The target is a bacterial BrnT family toxin.

Target sequence: MFEFDPNKSASNLEKHGIDFITAQQLWQDDYRLAVPAKTQGEERFALIAKLNQKVWTAVYTERGGNIRIISVRRAREKEEQLYEHYGI

Starting minibinder sequence: MTAKEVVENYLREQGYEVIEDDDDLYEGSVVVDKALPYKDPEDGRNLYNINVEDETSLWEIYVDQETIEIVKVDRFELL

The two are predicted to dock like this:
């Protein structure tokens, strides 16, 4: 189950060309790579995954079995390299 | 002063340079997104939520809508 702030989803579409409804498809990539972010607070993760021939990075958290999407952008070079190395 | 400007000044005080395009990020620079309305689920406070990106991290910064003061800064270092 996914959740998100609709205002953030709309802003993300305007800035990065993808909303959080579409970004949910990133979790269907069998080769997706989830890595924990370094933080002193609530745990956050980065998902590096492919959608529509492009590699994306989504920042998310897990709460009560739900995935809360926070931000989605195109993967940077180092993130793409990580996906290709570990994602098969 | 707007919430975005308050956040920009906060980051400049820490030595960051504020730039406009996250494709141009380098060490010591940040991009500050527009302020979005956010209602704190714990106490119902009206805040702004502002995403900030630097070369390695996403930040979520919260600003009180009435006082225009930063009330919370979360930084998440990704790689």
């Amino acid at each position: 189950m996914f959740e998100f702030d609709p205002n953030k989803s709309a802003s993300n579409l305007e800035k990065h060309g993808i909303d959080f409804i579409t970004a949910q498809q990133l979790w269907q990539d069998d080769y997706r790579l989830a890595v924990p972010a370094k933080t002193q607070g609530e745990e956050r993760f980065a998902l590096i995954a492919k959608l529509n021939q492009k590699v994306w990075t989504a920042v998310y958290t897990e709460r009560g079995g739900n995935i809360r999407i926070i931000s989605v952008r195109r993967a940077r070079e180092k993130e793409e390299q990580l996906y290709e190395h570990y994602g098969i | 002063m707007t919430a975005k400007e308050v956040v920009e000044n906060y980051l400049r005080e820490q030595g960051y340079e504020v730039i406009e395009d996250d494709d141009d990020l380098y060490e010591g620079s940040v991009v500050v997104d527009k302020a979005l309305p956010y209602k704190d689920p714990e106490d119902g406070r009206n805040l702004y939520n502002i995403n900030v990106e630097d070369e390695t991290s996403l930040w979520e910064i919260y600003v009180d809508q009435e006082t225009i003061e930063i009330v919370k800064v979360d930084r998440f270092e990704l790689l």

All structures and binding outcomes here are computer predictions, not measurements.

## Design 1: three strand positions

Pro37Ser + Glu60Phe + Glu77Asp is predicted to be severely damaging, and no reliable complex emerges. In the starting binder, Glu60 forms a salt bridge with target Lys8 and rests against target Ile70. Glu77 pairs backbone to backbone with target Lys38, while Pro37 only grazes the target. Phenylalanine cannot make that salt bridge, a plausible cause, but the three mutations cannot be judged separately. The starting design remains the running best.

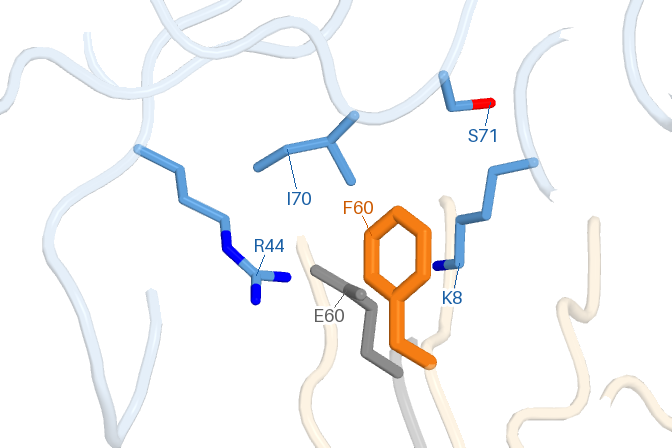
Glu60Phe near target Lys8, Arg44, Ile70 and Ser71, with the old side chain gray, the new one orange and target residues blue. Here and below, any dashes link polar atoms that lie close in one sampled model; a bond that most other predictions lack is treated as absent in the text.

## Design 2: strand 2 and two loops

Asp54Gln + Thr56Glu + Leu78Ile is expected to enhance affinity. Binder Thr56 hardly reached the target, whereas Glu56 forms a salt bridge with target Lys78. Gln54 keeps the backbone hydrogen bond to target Arg76, and Ile78 trades leucine's packing on target Val59 for lighter contact with the surrounding patch. Binder Asp22 also pairs with target Lys15, while binder Glu53 loses target Arg73. The new charge pairs may explain the gain, though no mutation is isolated. All three enter the running best.

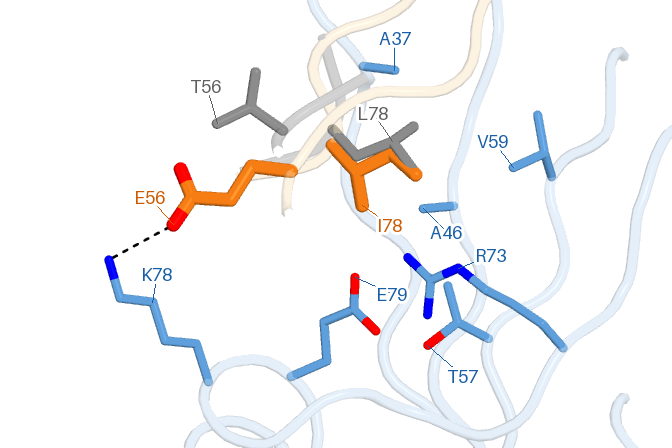
Leu78Ile and Thr56Glu, with target residues including Ala46, Val59 and Lys78.

## Design 3: positions 36, 56 and 58

With Leu36Glu + Glu56Met + Leu58Phe, the binder is predicted to bind worse. Glu36 adds a hydrogen bond to target Ser11, and Phe58 spreads from target Val59 onto Ile70 and Ser71. However, uncharged Met56 gives up the salt bridge to target Lys78, and binder Lys34 and Glu60 lose theirs to target Glu14 and Lys8. The lost charge pairs may outweigh the extra packing.

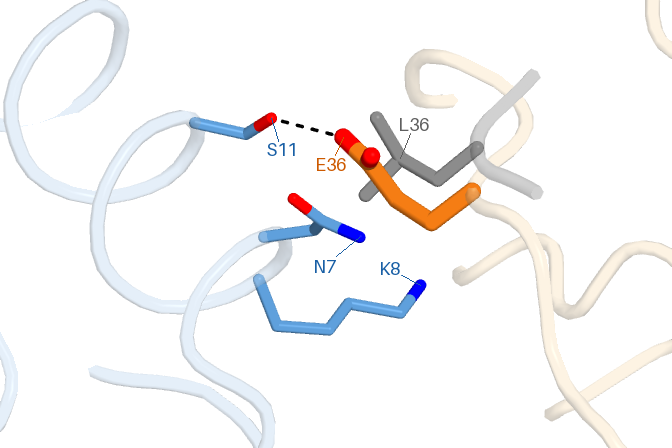
Leu36Glu beside target Asn7, Lys8 and Ser11.

## Design 4: a hydroxyl on strand 4

Phe76Tyr is predicted to be advantageous. The binder's phenylalanine lay against target Thr39 and Arg44. Tyrosine no longer packs on Thr39, but stays against Arg44 and adds a hydrogen bond to it. Arginine offers both a flat surface and hydrogen bond donors, so a ring bearing a hydroxyl seems a natural partner. Tyr76 joins the running best.

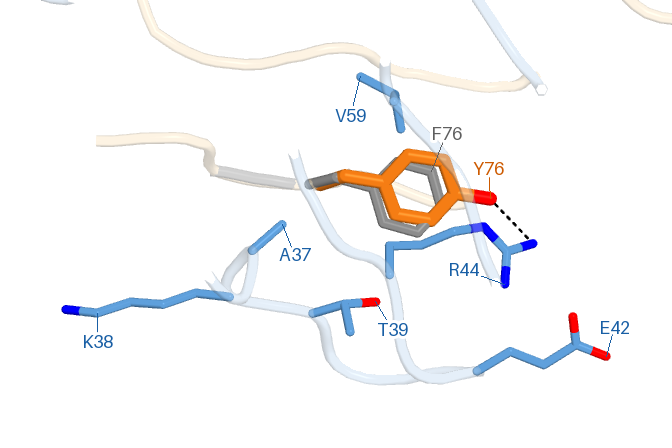
Phe76Tyr among target residues including Thr39 and Arg44.

## Design 5: a polar residue near the C-terminus

Ile78Asn is expected to reduce affinity sharply. In the running best, this binder isoleucine packs on target Ala46, in a patch that includes Ala37 and Val59. Asparagine merely brushes Ala37, and neighbouring binder Leu79 loses its packing on target Lys78. A polar amide is probably a poor cover for this nonpolar surface.

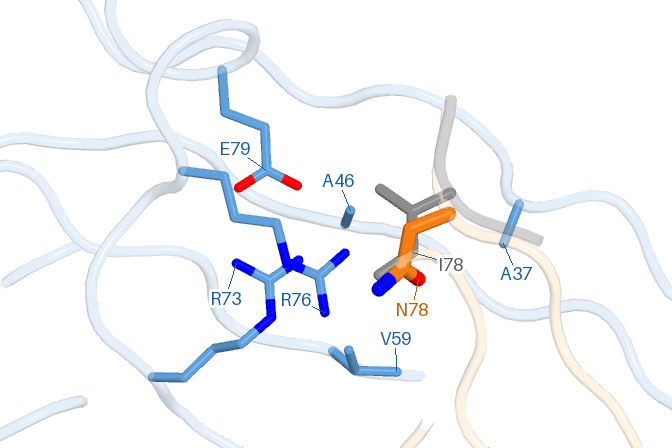
Ile78Asn near target Ala37, Ala46 and Val59.

## Design 6: larger rings on strand 1

The model finds Leu36Tyr + Tyr38Trp + Glu56Gln much less likely to bind. Binder Tyr36 packs on target Asn7 and Ser11, leaving the Lys8 contact that leucine made, and Trp38 stays as peripheral as the tyrosine it replaces. Neutral Gln56 cannot keep the salt bridge to target Lys78, and binder Lys34 loses target Glu14. Both of those bridges also vanished in design 3, though the responsibility cannot be pinned on one mutation.

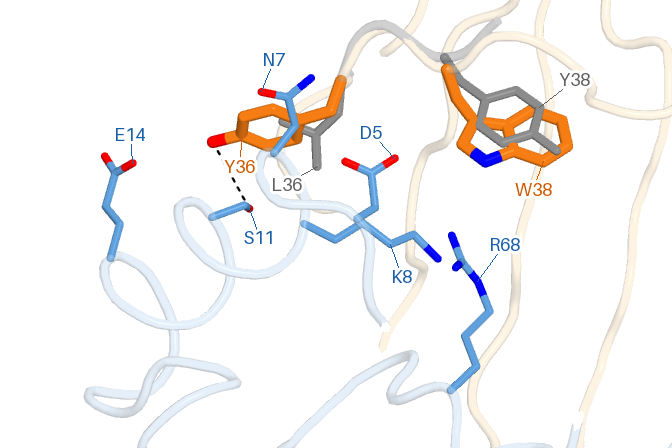
Leu36Tyr and Tyr38Trp, with target residues including Asp5, Asn7, Lys8 and Ser11.

## Design 7: strands 2 and 4

Asn49Glu + Glu53Ser + Tyr76Gln is predicted to be highly damaging, and the model cannot place the binder with confidence. In the running best, Asn49 hydrogen bonds to target Lys8, Glu53 sits near several basic target residues, and Tyr76 engages target Arg44. Glutamine could still hydrogen bond but has no ring for packing. Any of the three changes might contribute.

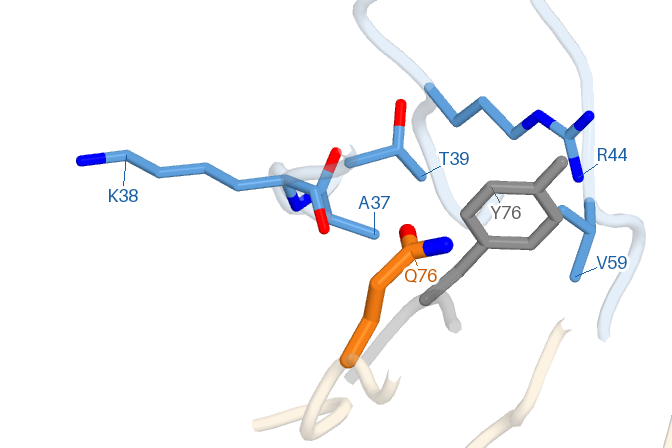
Tyr76Gln near target Lys38, Thr39 and Arg44.

## Design 8: valine on strand 2

Glu53Val alone is predicted to bind far worse, with no dependable binding position. Binder Glu53 only skims target Lys15, His16, Ser71, Arg73 and Arg76, so direct contacts do not explain a drop this large. Its negative charge may complement this basic area from a distance, something neither valine nor the serine in design 7 can do.

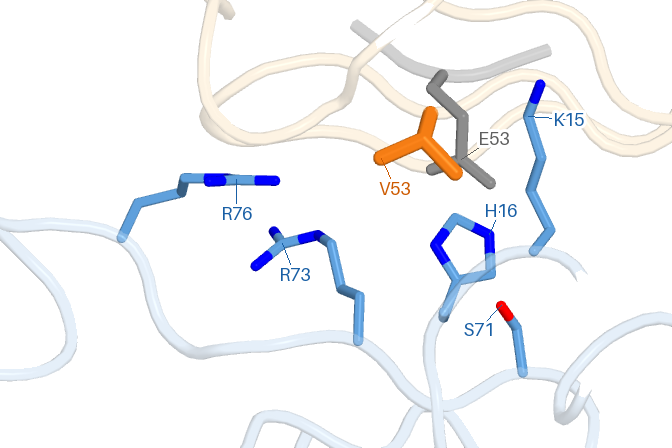
Glu53Val with target Lys15, His16, Ser71, Arg73 and Arg76.

## Design 9: a positive charge on strand 1

A large loss of affinity is expected from Leu36Arg, which yields no trustworthy complex. Binder Leu36 lies against Lys8 and Ser11 on a target helix. Arginine is longer and would bring positive charge close to that lysine. Since the designs with glutamate or tyrosine here also fell behind, leucine's compact, nonpolar shape may matter as well.

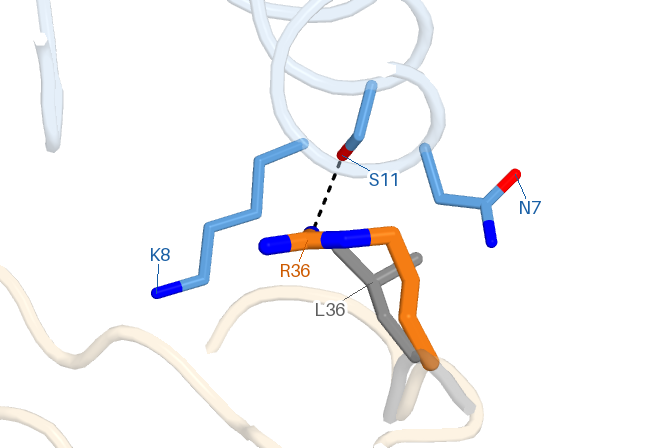
Leu36Arg beside target Asn7, Lys8 and Ser11.

## Design 10: positions 36, 54 and 77

Leu36Trp + Gln54Ser + Glu77Asp is far less likely to bind, by the model, and its placement is uncertain. Tryptophan might crowd the spot leucine fills against target Lys8 and Ser11. Binder Gln54 and Glu77 hydrogen bond through their backbones to target Arg76 and Lys38. Shorter residues could in principle keep those bonds, though Asp77 might lose glutamate's packing on Lys38. The individual effects remain unresolved.

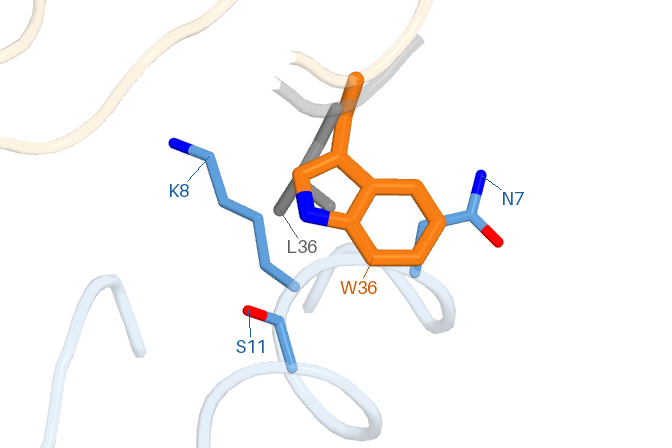
Leu36Trp beside target Asn7, Lys8 and Ser11.

## Design 11: tryptophan at loop position 25

Leu25Trp is predicted to be strongly damaging. The binder's leucine was only just within reach of target Arg76, and tryptophan packs against it. Yet binder Gln54 loses its backbone hydrogen bond to that arginine, and binder Glu53 replaces Asp22 as the salt bridge partner of target Lys15. The bulky ring may win its contact by disturbing a more useful arrangement.

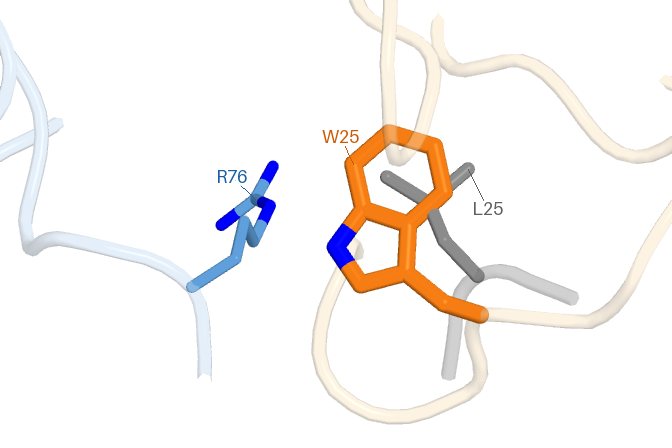
Leu25Trp next to target Arg76.

## Design 12: tryptophan at loop position 22

The model expects Asp22Trp to reduce affinity. The binder exchanges a salt bridge with target Lys15 for packing on target His16, Arg73 and Arg74. Binder Glu55 gains a salt bridge to target Arg76, but the backbone hydrogen bond from binder Gln54 to that residue disappears again. The added surface apparently does not repay the lost polar interactions.

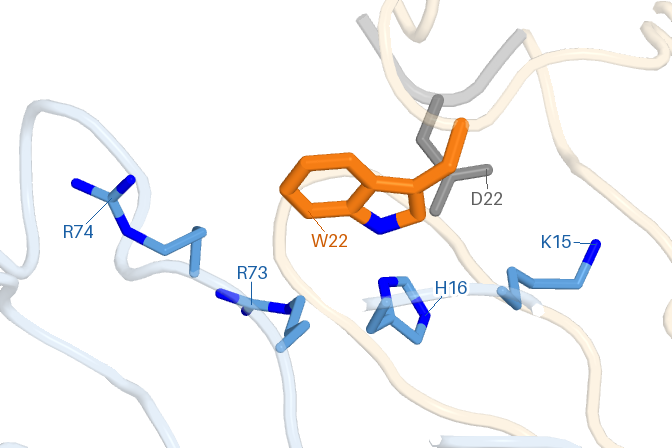
Asp22Trp with target Lys15, His16, Arg73 and Arg74.

## Design 13: leucine at loop position 33

For Asp33Leu, the prediction is much worse binding, with no convincing docked structure. Binder Asp33 both packs on target Lys15 and forms a salt bridge with it. Leucine is roughly similar in shape but uncharged, which suggests that the negative charge is what counts here.

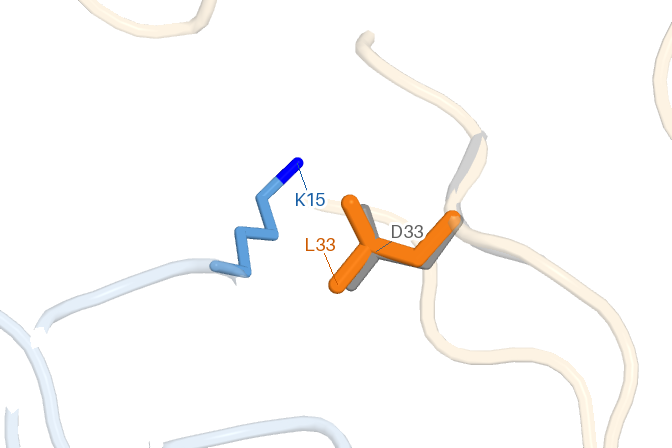
Asp33Leu near target Lys15, with the variant laid onto the earlier design's pose.

## Design 14: methionine at loop position 55

Glu55Met is predicted to bind better. Binder residue 55 hydrogen bonds to target Arg76 through its backbone, and methionine preserves that bond. The new packing appears elsewhere, between binder Glu53 and target Lys15 and between binder Leu79 and target Leu82. The benefit may therefore be indirect, as the mutated residue's own contacts do not account for it. Met55 is carried into the running best.

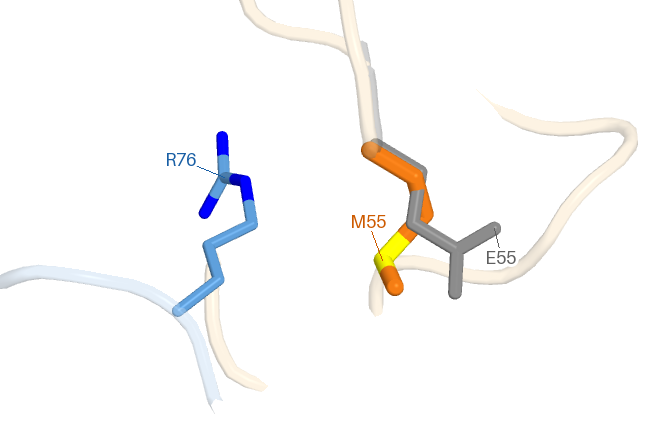
Glu55Met next to target Arg76.

## Design 15: phenylalanine at position 76

Tyr76Phe is expected to reduce affinity substantially. The binder's ring packs on target Thr39 and Arg44 as it did originally, but the hydrogen bond to Arg44 is gone, and binder Glu53 stops packing on target Lys15. This reversal of design 4, now with Met55 present, supports the inference that the hydroxyl matters.

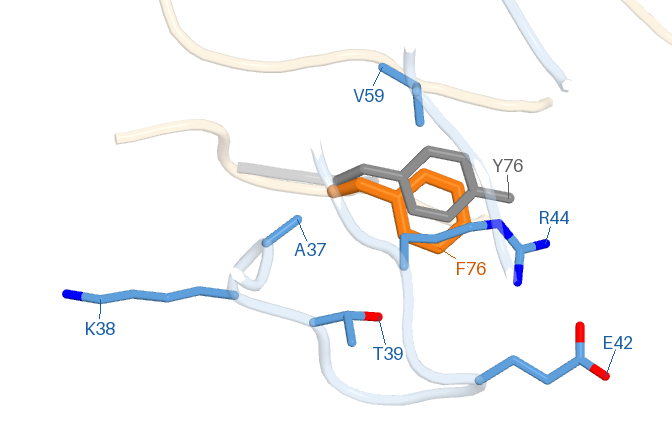
Tyr76Phe among target residues including Thr39 and Arg44.

## Design 16: lysine at position 76

Tyr76Lys makes binding far less likely in the model, which settles on no reliable arrangement. Lysine removes the binder's ring and would put a positive charge beside target Arg44. Together with the phenylalanine and glutamine variants, this suggests that the site prefers aromatic packing and a hydrogen bond acceptor in the same residue.

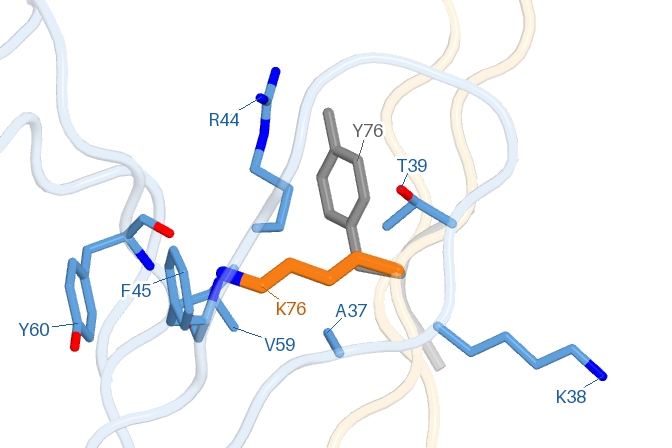
Tyr76Lys near target Lys38, Thr39 and Arg44, with the variant laid onto the earlier design's pose.

## Design 17: an extra carbon at position 31

Val31Ile is predicted to be damaging. Either side chain makes only glancing contact with target Lys15 from this binder loop, so there is no clear local explanation. Elsewhere, binder Asp22 switches its salt bridge from target Lys15 to Arg76, and binder Leu79 loses target Leu82. These shifts may underlie the decline.

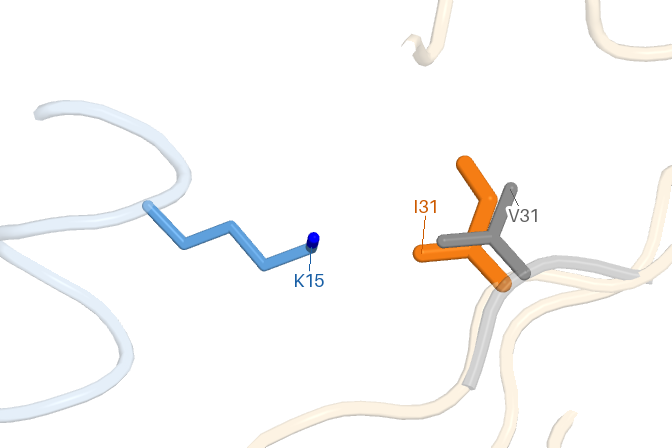
Val31Ile next to target Lys15.

## Design 18: a negative charge on strand 2

On its own, Asn49Glu is expected to reduce affinity. The binder's hydrogen bond to target Lys8 becomes a salt bridge, but binder Asn51 loses its hydrogen bond to the same lysine. Binder Leu36 also leaves target Ser11, and binder Asp22 again swaps target Lys15 for Arg76. Since binder Glu60 already pairs with Lys8, another acid may unsettle the network more than it adds.

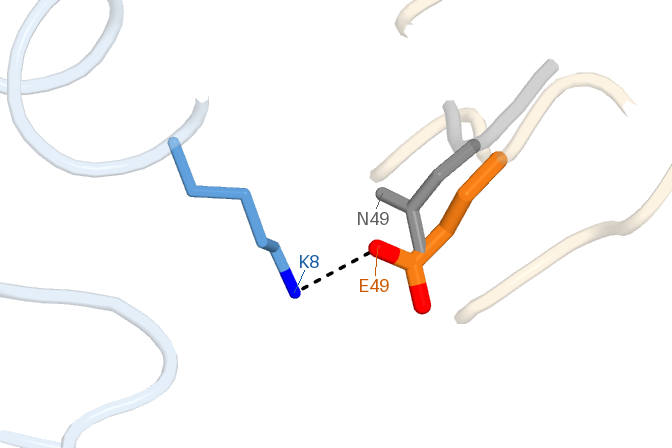
Asn49Glu next to target Lys8.

## Design 19: an amide on strand 3

Glu60Gln is predicted to bind far worse. Glutamine is almost the same size as glutamate, yet the binder loses both the salt bridge to target Lys8 and the packing on target Ile70, keeping only faint contact with them. Charge probably holds this side chain in place, which would also fit the result with phenylalanine in design 1.

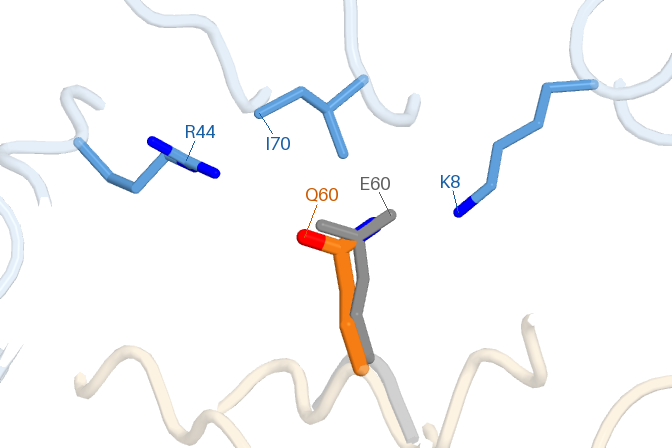
Glu60Gln with target Lys8, Arg44 and Ile70.

## The best design

Design 14 is the best overall, carrying Asp54Gln + Glu55Met + Thr56Glu + Phe76Tyr + Leu78Ile. It is predicted to bind far better than the starting design, and its modelled interface is confident.

Final sequence: MTAKEVVENYLREQGYEVIEDDDDLYEGSVVVDKALPYKDPEDGRNLYNINVEQMESLWEIYVDQETIEIVKVDRYEIL

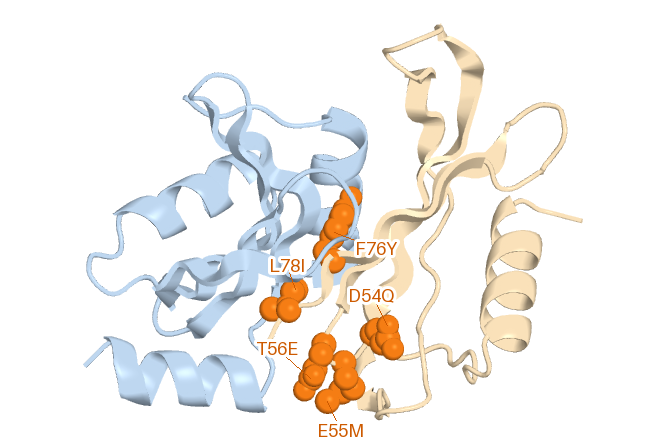
The final complex, with the target pale blue, the binder pale orange and side chains that differ from the start shown as orange spheres.

## What this target wants

The predictions favor well-placed acids against the target's lysines: binder Glu60 at Lys8, Asp33 and Asp22 at Lys15, and, on less direct evidence, Glu56 at Lys78. Binder Glu53 is also worth keeping near the basic patch. Around target Lys8, the favored setting includes neutral hydrogen bonds from binder Asn49 and Asn51 and compact packing from binder Leu36.

Target Arg44 is best matched by tyrosine at binder position 76, and the patch around target Ala46 by a nonpolar residue such as binder Ile78. Binder Leu58 and Leu79 supply further packing. Binder residues 54 and 55 hold target Arg76 through their backbones, with methionine preferred to glutamate at 55, and binder Glu77 does the same for target Lys38.

The predictions argue against neutralizing the key acids, adding another at binder position 49, placing positive charges at 36 or 76, or putting tryptophan at 22 or 25. A new contact can be a poor trade when it displaces the interactions around it.